# Designing a minibinder, substitution by substitution

Our target was an ArnR1-like winged helix-turn-helix domain-containing protein.

Target sequence: MAEYRTHMKIIGDILSTTRDDLQDEDGATVTYLIRKANVSHSRISRILKTLVSQGLLEQVDSQGSNKYKISPTGREFLQAYYKFTSFADNFGLNI

Starting binder sequence: SFEEDVEELFKLARKHVETSGGSGVDELLRNFRDFLYFLYFYKRILSGEGEDDEEAKKRIEEIMELLEEFMEELMKKKKKKKKKQ

A model of the two together, with the target as the first chain:
């Protein structure tokens, strides 16, 4: 199947999704992230916990739902990731 | 795999340096420094969940070592070229 991704790429997809869902200012729900990042519920729970604990995501506790938005540190990580993928793309690699 | 992609990247970058006569080594070194910084940061993420990705963490550390060795190789070639002037 064409669904195999590295753990690094999964992290990047999650972060970019939380960055792009800023129009609501509340962030992205877990259900939205599961769908957009194509990651199982159990796996995404561990990843979100890690990203929050490392300061890459901020958990917004709004009434009735938990939402996640990218932190300033998460933006720095995503920029570093894009520099790497852009560099690899110059050599014809899709990392 | 990610490791295979990184090793292919090293191979292509080495070929690029050889065919360009050393032109662009400074830009290549900057890109590899940014990549090394990214890998250090990514290793922190893997460590945050304890031991669930220890094999991935070890592979990342091996890639970081290879990257540092390759960067040293590039810097030595740059310094040799400077001395010939």
């Amino acid at each position: 199947m064409a669904e195999y991704r590295t753990h690094m790429k999964i992290i990047g997809d999650i972060l970019s999704t939380t960055r792009d869902d800023l129009q609501d200012e509340d962030g992205a729900t877990v259900t939205y992230l599961i769908r957009k990042a194509n990651v199982s519920h159990s796996r995404i729970s561990r990843i979100l916990k890690t990203l929050v604990s490392q300061g890459l995501l901020e958990q917004v506790d709004s009434q009735g739902s938990n939402k996640y938005k990218i932190s300033p540190t998460g933006r720095e990580f995503l920029q570093a990731y894009y520099k790497f993928t852009s560099f690899a793309d110059n050599f014809g690699l899709n990392i | 795999s990610f490791e295979e992609d990184v090793e292919e990247l090293f191979k292509l970058a080495r070929k690029h340096v050889e065919t360009s006569g050393g032109s662009g080594v400074d830009e290549l070194l900057r890109n590899f420094r940014d990549f090394l910084y990214f890998l250090y940061f990514y290793k922190r993420i893997l460590s945050g969940e304890g031991e669930d990705d220890e094999e991935a963490k070890k592979r990342i550390e091996e890639i970081m070592e290879l990257l540092e060795e390759f960067m040293e190789e590039l810097m030595k070639k740059k310094k040799k070229k400077k001395k010939k002037q």

Every structure and binding outcome here was predicted by computation, and none was measured in an experiment.

## The middle of the binder's second helix

The first trial put alanine in place of Leu39, and here's the deal: predicted binding was worse than for the parent, our best design so far. Leu39 had no consistent target contact, yet without it the binder could not be placed reliably. Perhaps it supported the binder's own fold.

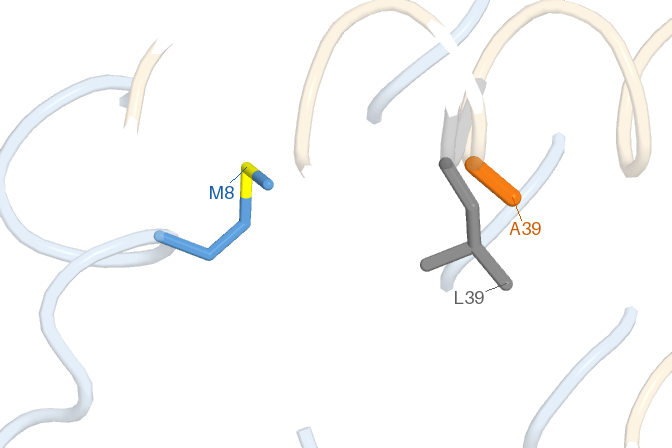
Alanine in place of Leu39, with the old side chain gray, the new one orange and target Met8 blue. Here and below, any dashes link polar atoms that lie close in one sampled model; only those that persist from model to model count as bonds in the text.

Next came valine in place of Leu39. Against the target, this variant was predicted to perform worse than the parent, and its placement was again uncertain. Both replacements were smaller than leucine, so bulk may have mattered here.

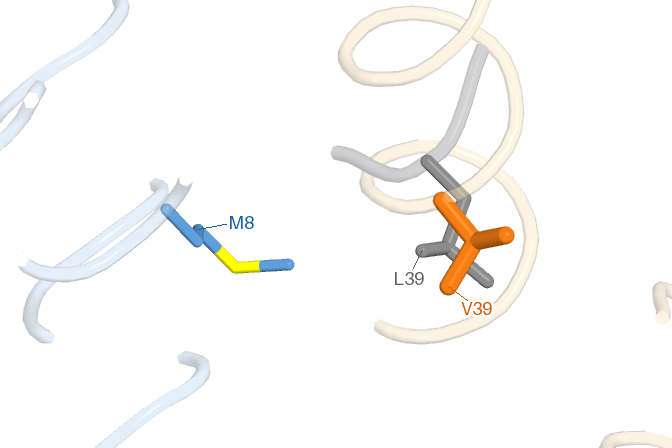
Valine in place of Leu39, with target Met8.

With phenylalanine in place of Tyr37 and tyrosine in place of Phe38, the binder outperformed the parent in predicted binding. Position 37 went from grazing target Glu76 and Ala80 to resting against them. Position 38 kept target Met8, Phe77 and Tyr81 but lost Ala80, while binder Tyr42 gained a hydrogen bond to target His7. Shedding a hydroxyl may have let ring 37 settle closer, but we can't credit either substitution alone. Both were carried forward.

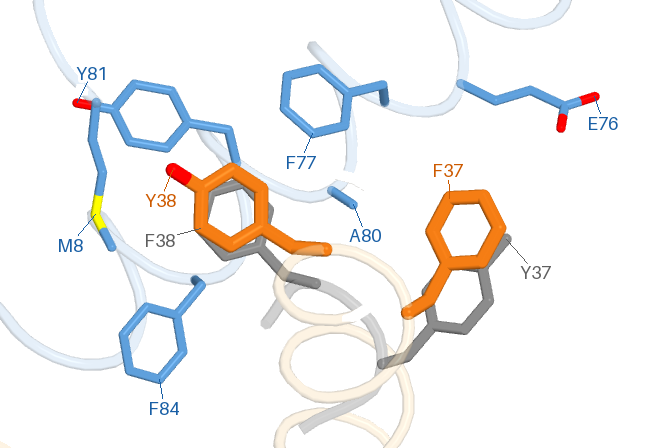
Phenylalanine in place of Tyr37 and tyrosine in place of Phe38, with target Met8, Glu76, Phe77, Ala80, Tyr81 and Phe84.

Now, the story with valine in place of Phe35: it was predicted to bind worse than the parent. Phe35 had lain against target Phe84, and the variant gave no dependable arrangement. Valine was probably too short to replace that contact between rings.

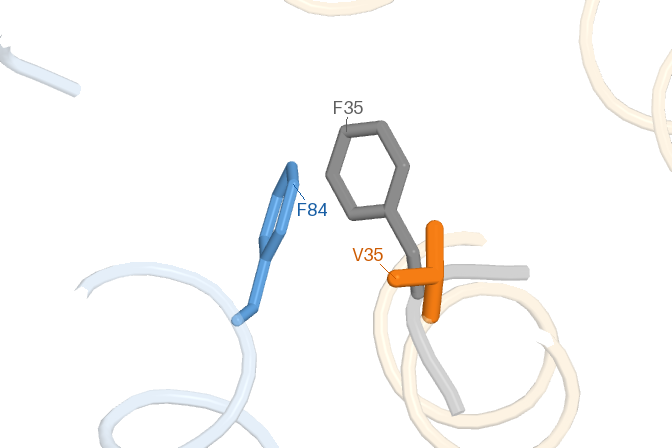
Valine in place of Phe35, with target Phe84.

## Along both binder helices

The next trial paired phenylalanine in place of Ala13 with histidine in place of Arg44. Against the target, its predicted performance fell far below the parent's. Ala13, on the first helix, had brushed target Phe91, while Arg44, on the second, had hydrogen-bonded to target Gln54. Crowding or a lost bond could have been responsible, but the modelled complex was too uncertain to tell.

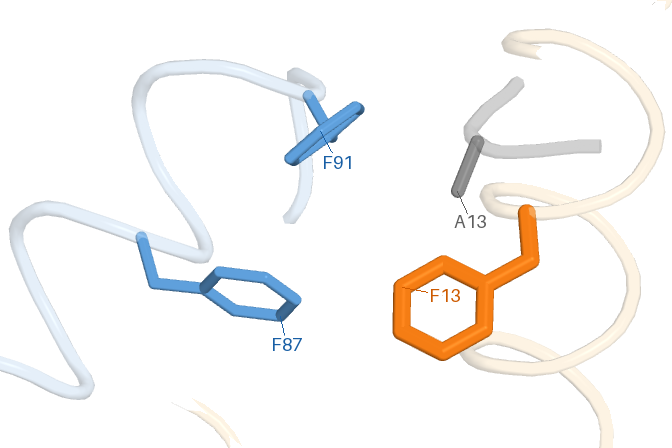
Phenylalanine in place of Ala13, with target Phe87 and Phe91.

Carrying leucine in place of Phe41, the binder beat the parent in predicted binding, and leucine stayed. The ring on the second helix had touched target Leu56, Thr73 and Phe77, whereas leucine kept only Phe77. Elsewhere, binder Tyr38 regained target Ala80 and binder Phe37 lost target Glu76. A smaller hydrophobic side chain may have let the helix sit more comfortably, though the contacts alone don't explain the gain.

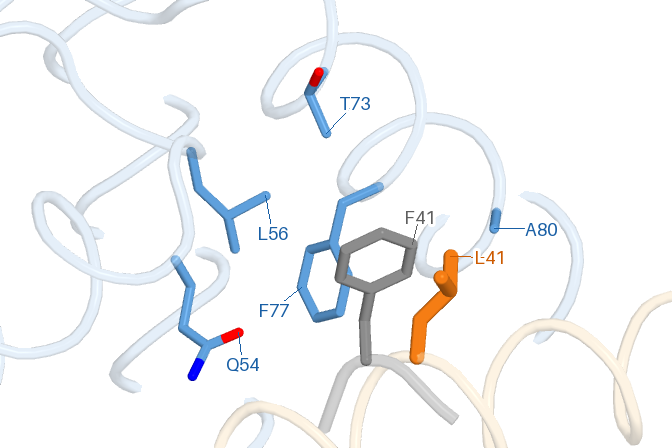
Leucine in place of Phe41, with target Gln54, Leu56, Thr73, Phe77 and Ala80.

So here's the deal with glycine in place of Ala13 plus phenylalanine in place of Leu46: predicted binding was far worse than the parent's. Ala13 had only skimmed target Phe91, as Leu46 had target His7, and the variant had no trustworthy placement. Glycine can destabilize a helix and phenylalanine can crowd its neighbors, so either might have hurt.

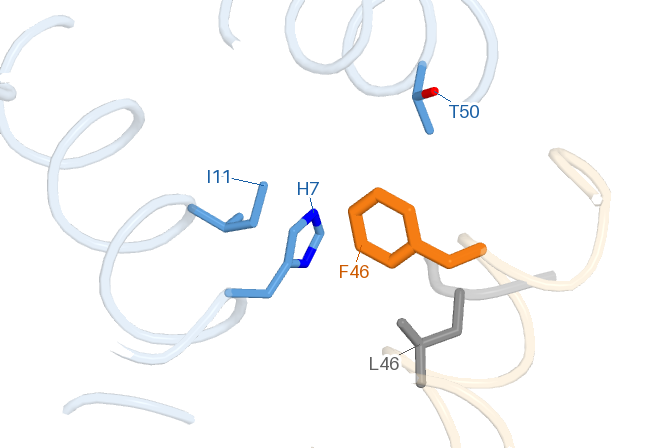
Phenylalanine in place of Leu46, with target His7, Ile11 and Thr50.

Then came arginine in place of both Leu9 and Tyr42. Against the target, this variant was expected to do far worse than the parent. Leu9 had nestled among target Phe87, Phe91 and Leu93, while Tyr42 had touched target Met8 and hydrogen-bonded to His7. No reliable complex emerged, plausibly because burying charge against such oily surfaces is costly.

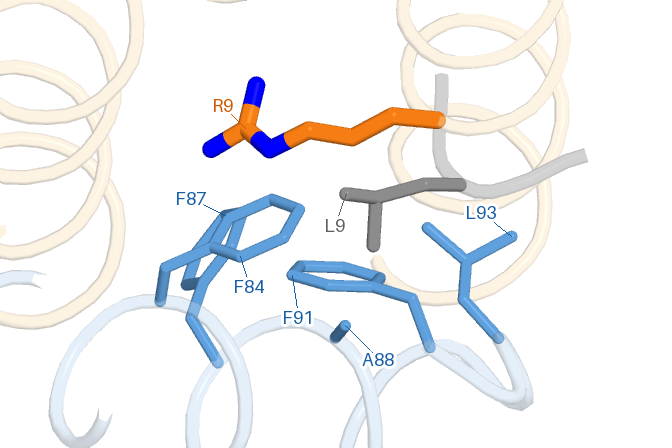
Arginine in place of Leu9, with target Phe84, Phe87, Ala88, Phe91 and Leu93.

A binder carrying isoleucine in place of Ala13 and tyrosine in place of Phe37 fell far short of the parent in predicted binding. Ala13 had lightly touched target Phe91, and Phe37 had leaned on target Ala80. The new contacts could not be established, so added bulk at 13 and the restored hydroxyl at 37 both remained suspects.

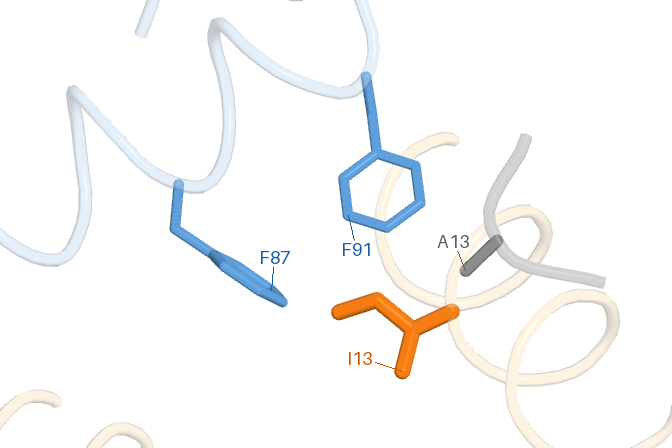
Isoleucine in place of Ala13, with target Phe87 and Phe91.

## Around the target's aromatic side chains

Here's how it went with arginine in place of His16: the binder was predicted to bind better than the parent. Like histidine, arginine lay against target Phe91, but it added a hydrogen bond to target Asn90. Nearby on the first helix, Ala13 now also sat against target Phe91. Arginine's long stem and polar tip seemed to suit this boundary between oily and polar surfaces, and it was kept.

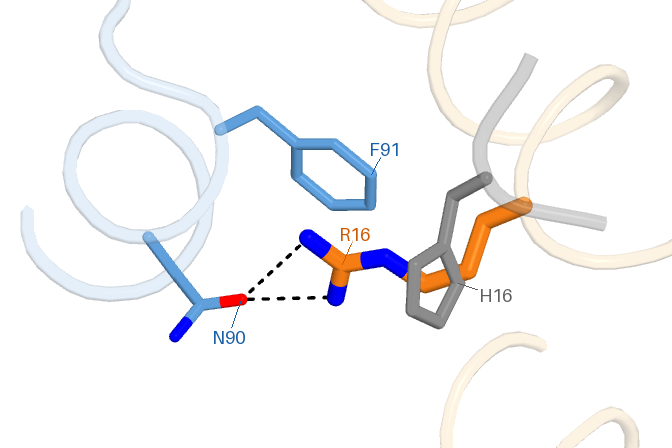
Arginine in place of His16, with target Asn90 and Phe91.

Against the target, the variant with isoleucine in place of Leu12 was predicted to perform worse than the parent. Both side chains contacted target Phe91 and Leu93, but binder Ala13 lost its packing against Phe91, and binder Arg16 its bond to target Asn90. Branching nearer the backbone may have nudged the first helix out of position.

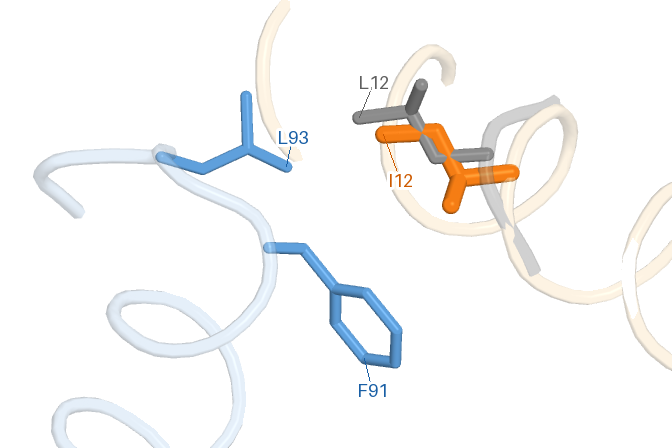
Isoleucine in place of Leu12, with target Phe91 and Leu93.

Back on the second helix, leucine in place of Tyr38 outperformed the parent in modelled binding and was carried forward. Leucine reached the same target residues that tyrosine had by then: Met8, Phe77, Ala80, Tyr81 and Phe84. Meanwhile, binder Asp34 gained a salt bridge to target Lys83, and binder Phe37 and Tyr42 picked up target Glu76 and Ile11, respectively. This hydrophobic pocket apparently needed no ring, and a compact occupant may have let the neighbors approach.

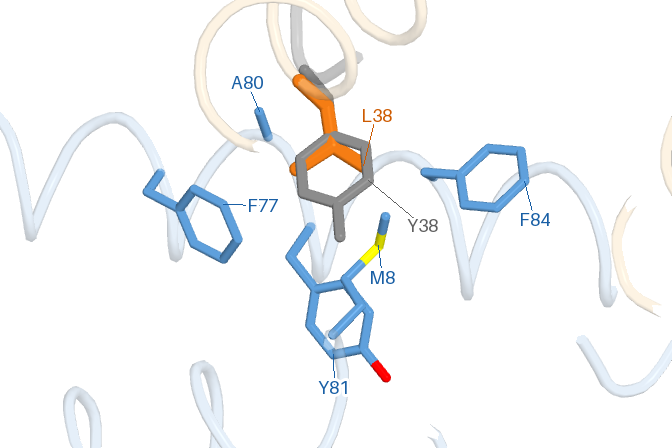
Leucine in place of Tyr38, with target Met8, Phe77, Ala80, Tyr81 and Phe84.

## The patches at target Phe91 and Gln54

So here's the deal with threonine in place of Ala13 and lysine in place of Arg44: predicted binding was worse than the parent's. Alanine's packing against target Phe91 gave way to glancing contacts with Phe87 and Phe91. Arginine had hydrogen-bonded to the backbone of target Gln54, a residue lysine hardly reached.

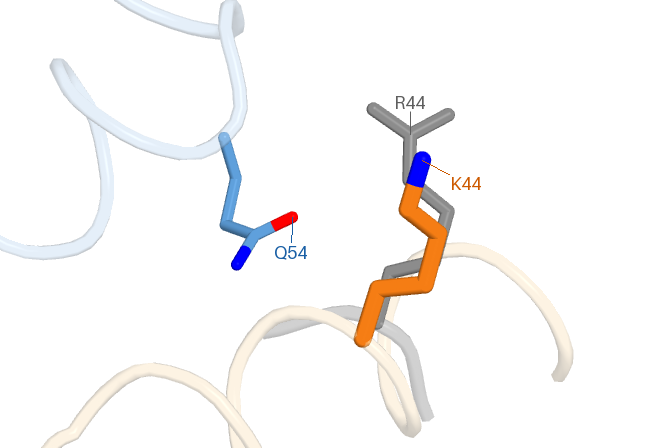
Lysine in place of Arg44, with target Gln54.

Against the target, threonine in place of Ala13 alone was predicted to do worse than the parent. Threonine again only grazed target Phe87 and Phe91, and binder Leu28 lost contact with Phe91. Alanine's combination of small size and a strong preference for helices could explain this, and would fit the paired trials with phenylalanine, glycine and isoleucine.

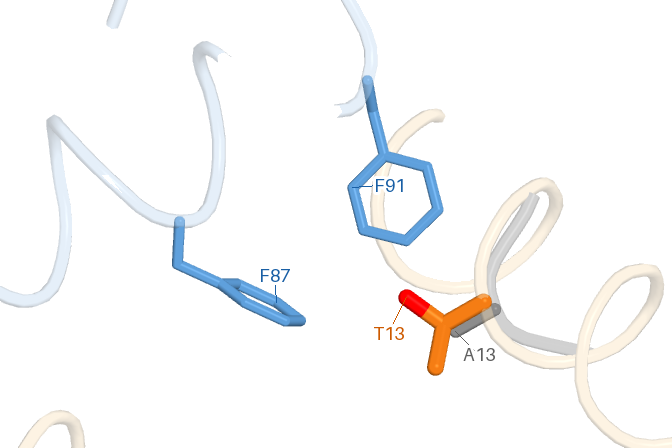
Threonine in place of Ala13, with target Phe87 and Phe91.

Carrying only lysine in place of Arg44, the binder roughly matched the parent in predicted binding. The bond to the backbone of target Gln54 disappeared, as did one from binder Glu49 to target His7, apparently at little cost. That pointed to threonine as the liability in the pair. The parent kept its arginine.

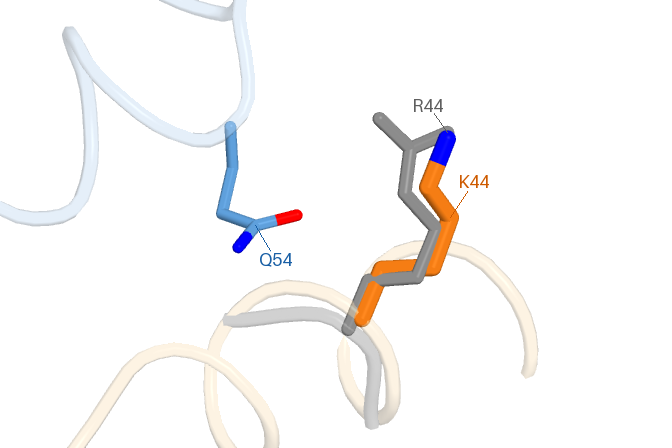
Lysine in place of Arg44, with target Gln54.

And the story with valine in place of Leu9: it was predicted to bind worse than the parent. Valine kept target Phe87 and Leu93 and added Phe84 and Ala88, but lost Phe91, as did binder Leu28. New contacts apparently did not make up for a looser hold on that ring.

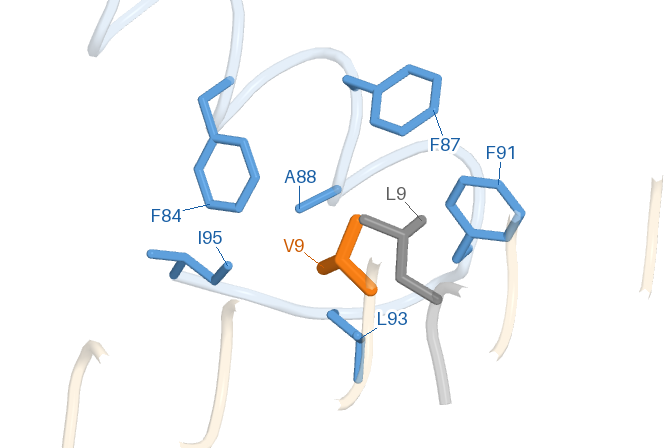
Valine in place of Leu9, with target Phe84, Phe87, Ala88, Phe91, Leu93 and Ile95.

## The whole interface

The best design carried arginine in place of His16, phenylalanine in place of Tyr37, and leucine in place of both Phe38 and Phe41. It was predicted to bind far better than the starting design, with a confidently modelled interface.

Final binder sequence: SFEEDVEELFKLARKRVETSGGSGVDELLRNFRDFLFLLYLYKRILSGEGEDDEEAKKRIEEIMELLEEFMEELMKKKKKKKKKQ

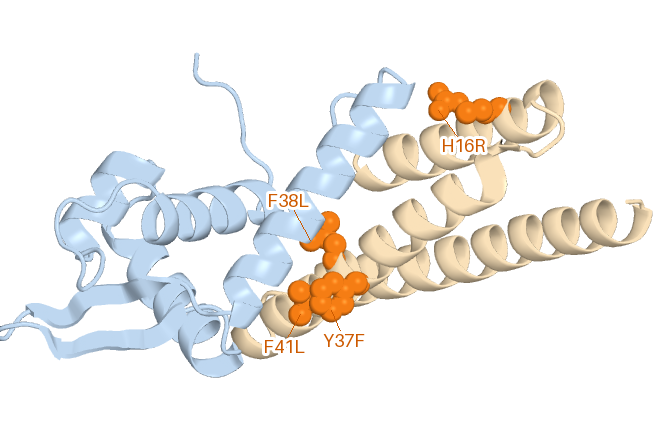
The final complex, with the target pale blue, the binder pale orange and side chains that differ from the start as orange spheres.

So what did this target want? On the binder's first helix, the predictions favored leucines at 9 and 12 and alanine at 13, covering the patch formed by target Phe87, Phe91 and Leu93. At its edge, they favored arginine at 16, reaching target Asn90.

On the second helix, they favored phenylalanine at 35 against target Phe84, leucines over rings at 38 and 41 around target Phe77, and a supporting leucine at 39. Binder Phe37 and Tyr42 contributed aromatic contacts, though neither was tested alone, and position 44 tolerated lysine as well as arginine.

The predictions argued against shrinking binder positions 9, 35 or 39, against branching near the backbone at 12 or 13, and, more tentatively, against putting charge into the hydrophobic face.